# Fitting a minibinder to ribose 5-phosphate isomerase B

The surface this binder covers is the exposed edge of a β-strand, with hydrophobic side chains nearby and an arginine-rich helix to one side. It belongs to ribose 5-phosphate isomerase B from an unclassified Elusimicrobiota bacterium. The 66-residue binder lays its first strand along that edge and its helix near the arginines. All structures and binding effects here are computed predictions, not experimental measurements.

Target sequence: MRIALGADHGGFPAKDALARRLIRAGHAVVDFGTDSEASTDYPDYARAVGRAVARGRVDRGVLICGTGIGMSIAANKVPGVRAAVVWNDKTAALAAEHNGANVLCLGGRVHSKAAIARMVAVWLATPFGEGRHARRLRKIARMEKGGDR

Starting binder: DDDDDDDADRRIKLYFREREGEYVASFRLFRGRLTGTLRGEDGTAPLNALIDPDLFAYARELLDND

Each mutant is made from, and compared with, the baseline: the best design so far. Substitutions always refer to the binder.

## 1. What does I12L+L14N+R17K do to the first strand?

This mutant scores far below the baseline. Originally, Ile12, Leu14 and Arg17 rest against target Phe32, Val30 and Ile23, respectively; afterwards, the binder cannot be placed reliably. A polar asparagine facing Val30 is a plausible cause, though the three substitutions cannot be separated.

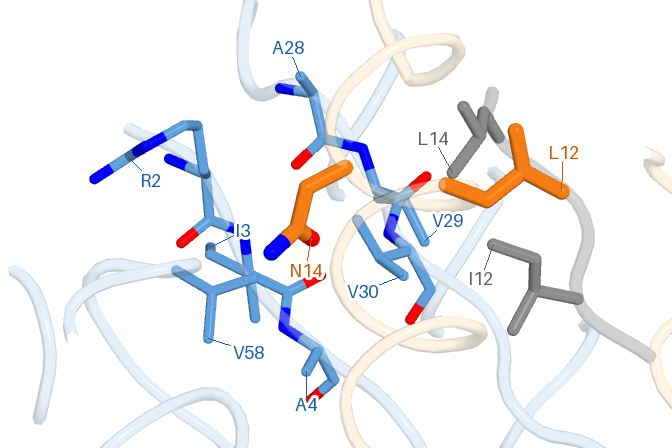
I12L and L14N overlaid on the earlier pose near target Val29 and Val30, with old side chains gray, new ones orange and target residues blue. The close-ups each come from a single predicted structure, whose polar contacts are dashed; the discussion ignores those that don't recur across predictions.

## 2. How does E22K+E61N+N65I fare?

It is predicted to be harmless, with no real gain. Lys22 leaves target Ile23, and Ile65 gives up hydrogen bonds to target Arg47 and Arg51. Meanwhile, Asn61 hydrogen-bonds to target Arg57, and binder Asp64 forms salt bridges with target Arg51 and Arg55. Gains and losses may cancel, and the baseline stays.

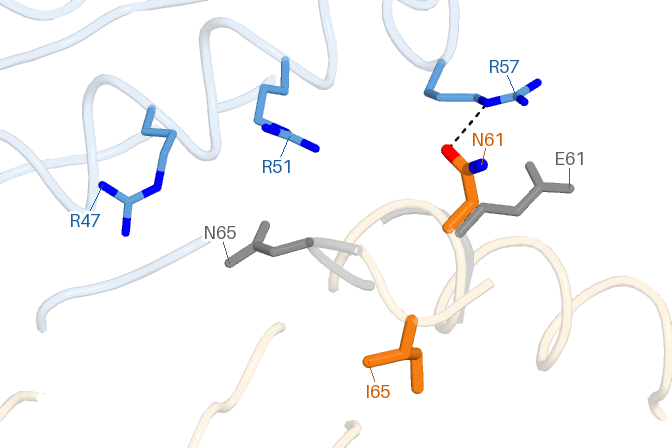
E61N and N65I beside target Arg47, Arg51 and Arg57.

## 3. What happens with Y58L in the helix?

Y58L is predicted to be harmful. Tyr58 lies against target Val30 and hydrogen-bonds to the backbone of target Arg57. Leucine, shorter and without a hydroxyl, does neither and only grazes target Arg2. New backbone hydrogen bonds from binder residues 65 and 66 apparently cannot compensate.

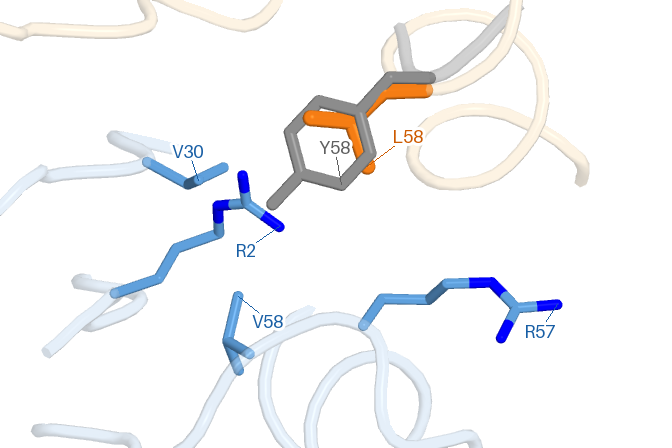
Y58L among target Arg2, Val30, Arg57 and Val58.

## 4. What about E22A+Y58H+E61R+N65S?

The combination scores below the baseline. His58 hardly reaches target Arg57, and Arg61 brings a positive charge close to that same arginine. Ala22 loses target Ile23, while Ser65 keeps the backbone bond to target Arg51 but drops the bond to Arg47. Any of these could contribute.

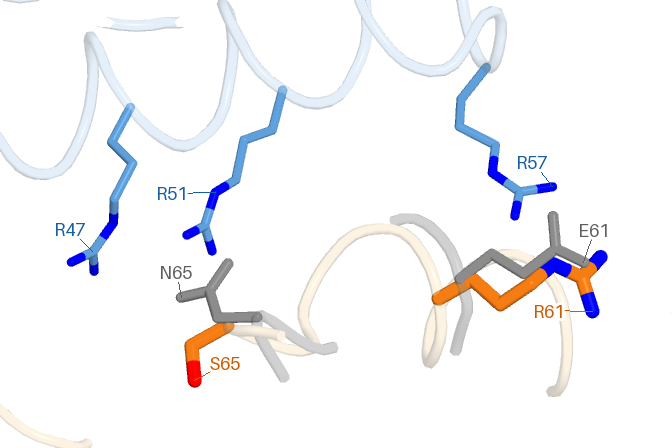
N65S and E61R beside target Arg47, Arg51 and Arg57.

## 5. Where does L14I+E61Q+D66M take the design?

It scores above the baseline and takes its place. Asp66 only brushed target Arg51, whereas Met66 settles against target Phe32 and Ala48 and makes a backbone hydrogen bond to Arg51. Gln61 adds a hydrogen bond to target Arg57, and binder Asn65 switches from target Arg47 to Arg55. Ile14 touches target Val30 more lightly than leucine did. Methionine's new hydrophobic contact is an attractive explanation, but it is not tested alone.

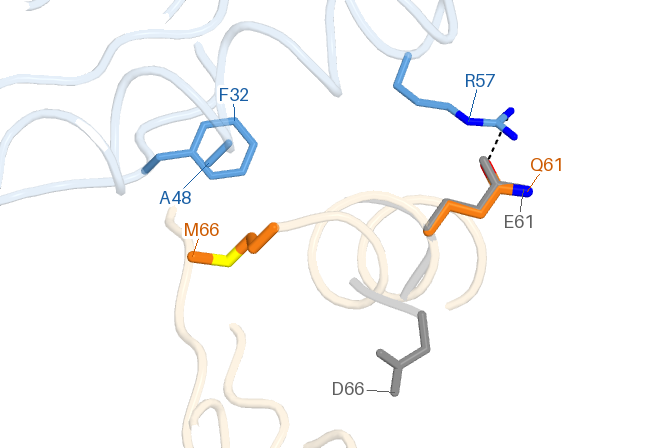
D66M and E61Q near target Phe32, Ala48 and Arg57, with the old binder overlaid on the new pose.

## 6. How does Y58Q compare?

The prediction is that Y58Q is harmful. Tyr58 now leans on both target Val30 and Arg57, still bonding to the latter's backbone. Glutamine can form hydrogen bonds but lacks the ring's broad surface, and here it just skims Val30.

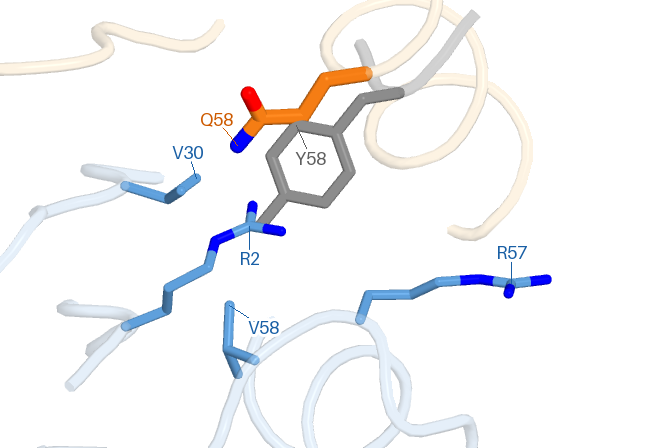
Y58Q among target Arg2, Val30, Arg57 and Val58.

## 7. And Y58E, at the same position?

This mutant scores below the baseline. Glu58 forms a salt bridge with target Arg2 but abandons tyrosine's contacts with target Val30 and Arg57. The ion pair seems a poor trade for a ring that packs and hydrogen-bonds at once.

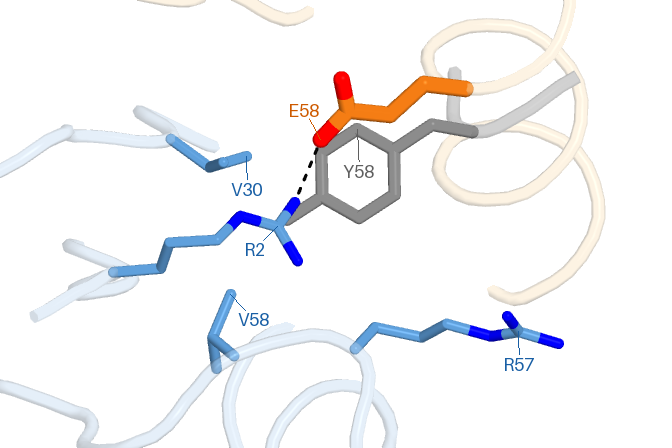
Y58E among target Arg2, Val30, Arg57 and Val58.

## 8. What does E22G do in the second strand?

It is predicted to be harmful. Glu22 rests on target Ile23, and glycine has no side chain to do so. Yet mutant 2 lost that contact without an overall penalty, so glycine's tendency to destabilize β-strands may also matter.

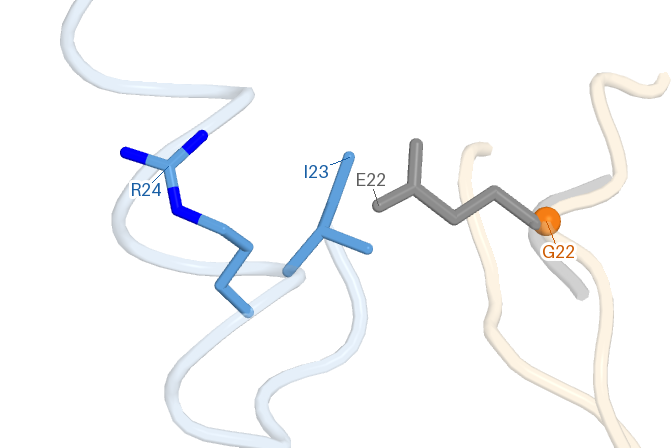
E22G next to target Ile23 and Arg24.

## 9. What comes of D1I+I14R+N65G?

The mutant falls far below the baseline, and no dependable pose emerges. Asp1 had no stable contact to lose, but Asn65 packed and hydrogen-bonded with target Arg55, which glycine has no side chain to reach. Arg14 would put a charge beside target Val29 and Val30. As in mutant 1, a polar residue at 14 is a suspect, though unproven.

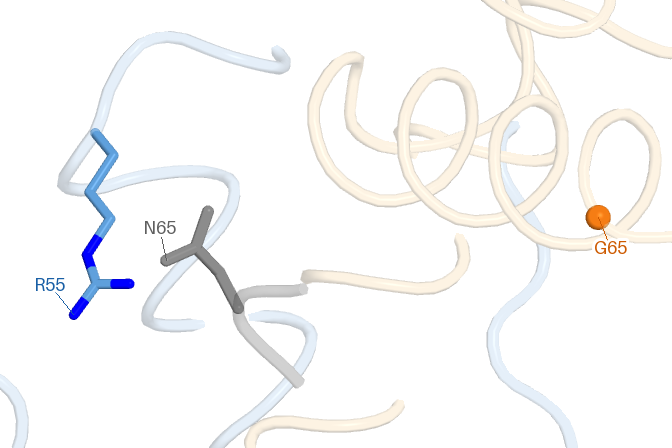
N65G overlaid on the earlier pose beside target Arg55.

## 10. What is the effect of N65D?

N65D is predicted to be helpful and joins the baseline. Asparagine hydrogen-bonded to target Arg55; aspartate, nearly the same shape but negatively charged, forms salt bridges with both Arg55 and Arg57. Its backbone also bonds to target Arg51. Binder Gln61 loses its hydrogen bond to Arg57, but matching the arginines' charge probably outweighs that.

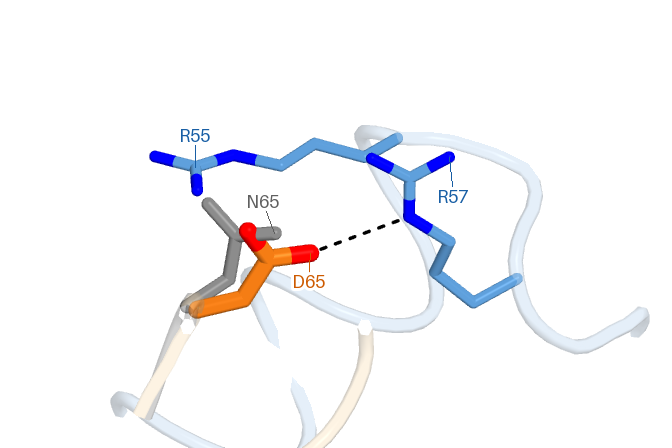
N65D with target Arg55 and Arg57.

## 11. How does R11D+Y15K+E22N+D65E compare?

It scores level with the baseline, which is kept. Binder Lys15 trades tyrosine's packing on target Ile23 and Val29 for a salt bridge with target Asp31, preserving the backbone pairing with Val29. Glu65 retains the salt bridge to target Arg57 but not to Arg55. Asn22 still touches Ile23, and Asp11 loses only a faint contact with target Phe32.

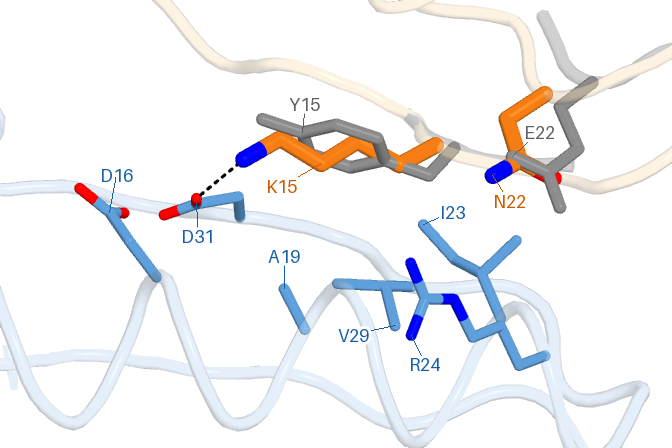
Y15K and E22N near target Ile23, Val29 and Asp31.

## 12. Does K13R+Y15S+S26N change anything?

These substitutions are predicted to be harmless but no better, and the baseline stands. Arg13 loses lysine's salt bridge to target Asp35. Ser15 still touches target Ile23 but sheds tyrosine's packing on Val29 and Asp31, and position 26 stays off the interface. Backbone hydrogen bonds to Val29 and Asp31 survive, which may explain the tolerance.

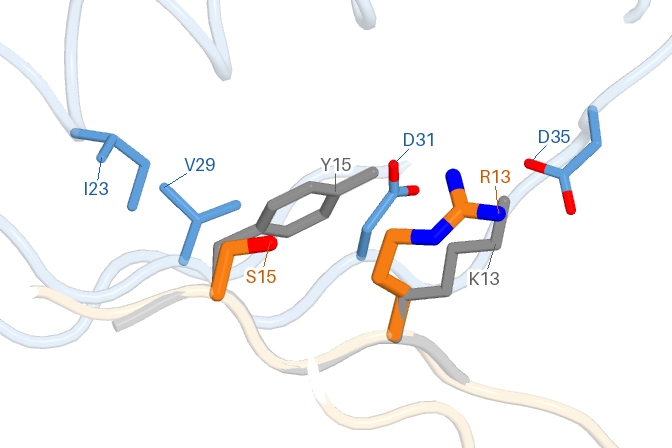
Y15S and K13R near target Ile23, Val29, Asp31 and Asp35.

## 13. What follows from I12Y+K13V+L62I?

The set is predicted to be very harmful, leaving the binder without a credible pose. Ile12 and Leu62 both met target Phe32, with Leu62 also contacting Val30 and Arg57. A bulky tyrosine and a β-branched isoleucine may fit this patch poorly, and Val13 cannot replace lysine's salt bridge to target Asp35. The blame cannot be assigned to one substitution.

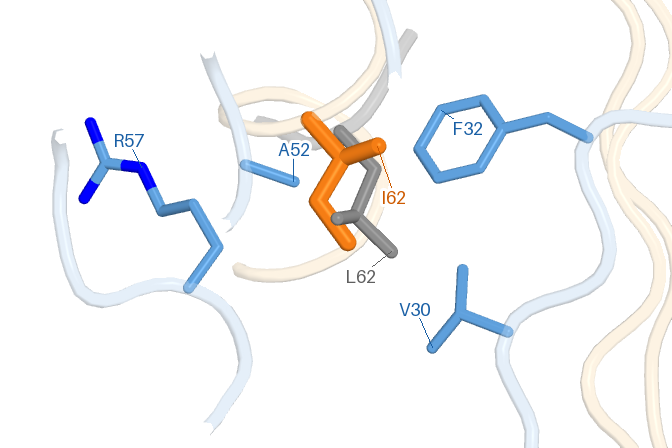
L62I among target Val30, Phe32, Ala52 and Arg57.

## 14. How does I12V+K13R+Y15S+A45R fare?

It scores above the baseline, and all four substitutions carry forward. Val12 keeps isoleucine's contact with target Phe32, and Ser15 behaves as in mutant 12. Arg13 now forms a salt bridge with target Asp31 instead of Asp35, despite sitting near the positive target Lys15. Arg45, like the alanine before it, has no lasting target contact. K13R+Y15S brought no gain in mutant 12, so I12V or A45R may matter, but the contacts do not settle it.

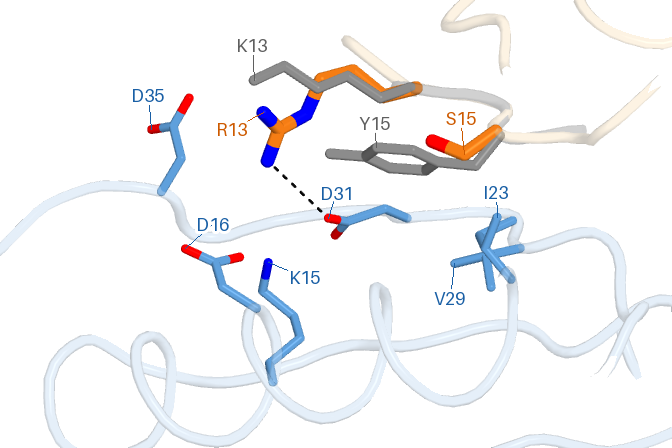
Y15S and K13R near target Lys15, Ile23, Val29, Asp31 and Asp35.

## 15. What does R17Q+E22R+D65W do?

This mutant lands far below the baseline. Trp65 spreads across target Arg51, Ala52, Arg55 and Arg57 but forfeits aspartate's salt bridges. Gln17 loses arginine's hydrogen bond to the backbone of target Arg24, while Arg22 lies against target Ile23 and Arg24. The binder becomes more positive at two spots facing arginines, which may contribute to the drop.

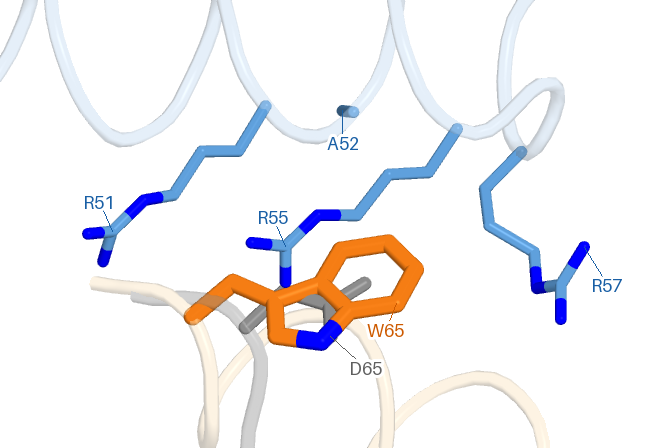
D65W against target Arg51, Ala52, Arg55 and Arg57.

## 16. What about S15M+F16H+R17W+D65Y?

It is predicted to be harmless, scoring about the same, so the baseline is unchanged. Tyr65 also gives up the salt bridges, covering target Ala48, Ala52 and the nearby arginines. Met15 adds packing on target Ala19 and Val29, Trp17 exchanges a hydrogen bond for packing on target Ile23 and Arg24, and position 16 remains marginal. Extra packing may offset the lost charge, so losing Asp65 need not explain mutant 15 by itself.

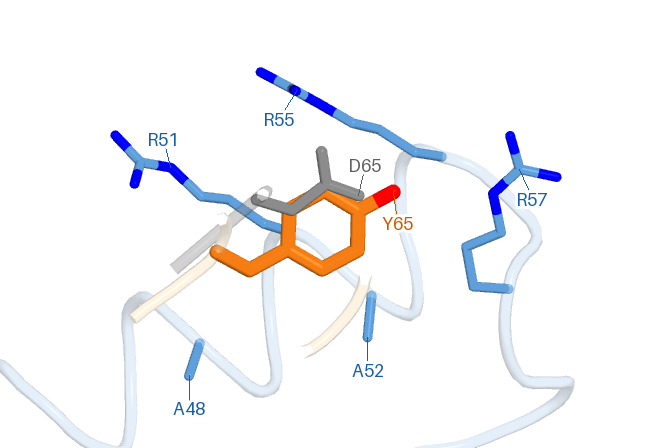
D65Y against target Ala48, Arg51, Ala52, Arg55 and Arg57.

## 17. Does R33E matter in the third strand?

R33E is predicted to be neutral and is not adopted. Neither arginine nor glutamate holds a contact with the target here, which probably explains why reversing the charge does so little.

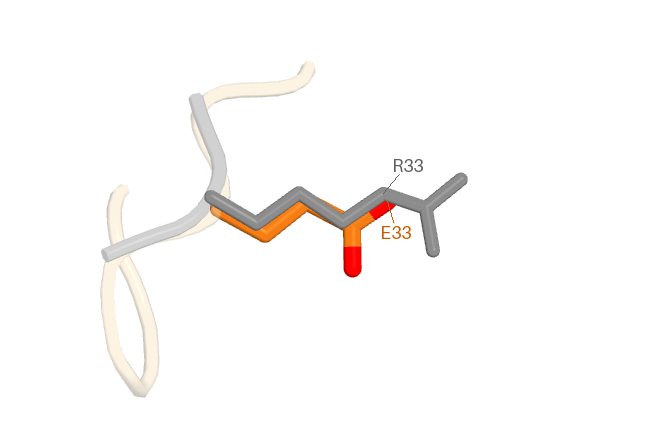
R33E, with no target residue near enough to draw.

## What does this target want from a binder?

The best design is mutant 14, carrying I12V+K13R+L14I+Y15S+A45R+E61Q+N65D+D66M. It scores far above the starting binder, with a confidently predicted interface.

Final binder: DDDDDDDADRRVRISFREREGEYVASFRLFRGRLTGTLRGEDGTRPLNALIDPDLFAYARQLLDDM

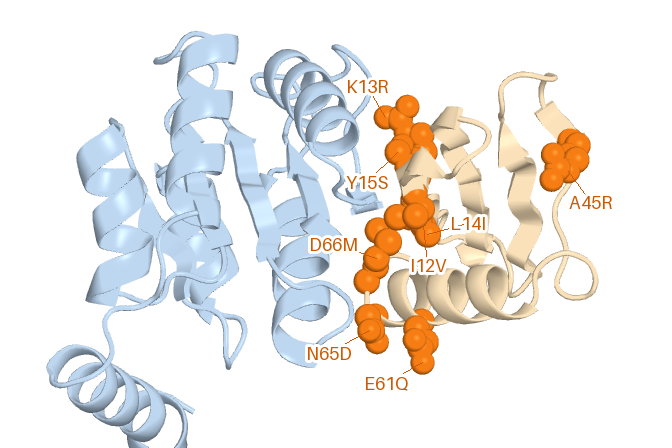
The final complex, with the target pale blue, the binder pale orange and side chains changed from the start shown as orange spheres.

The predictions favor a strand whose backbone pairs with target Val29 and Asp31 through binder positions 15 and 13. Position 15 accepts varied side chains, while lysine or arginine at 13 can reach a target aspartate. Around target Val30 and Phe32, they favor aliphatic residues: valine or isoleucine at 12, leucine or isoleucine at 14, leucine at 62 and methionine at 66, although these preferences come from combined substitutions.

The clearest evidence concerns Tyr58, which outscores every replacement tried, and Asp65, which improves on asparagine and pairs with target Arg55 and Arg57. Beside them, Gln61 rests on Arg57.

The predictions argue against replacing Tyr58 or putting glycine at 22. More tentatively, they discourage polar residues at 14, reshaping 12 and 62 together, and adding positive charge beside the target's arginines.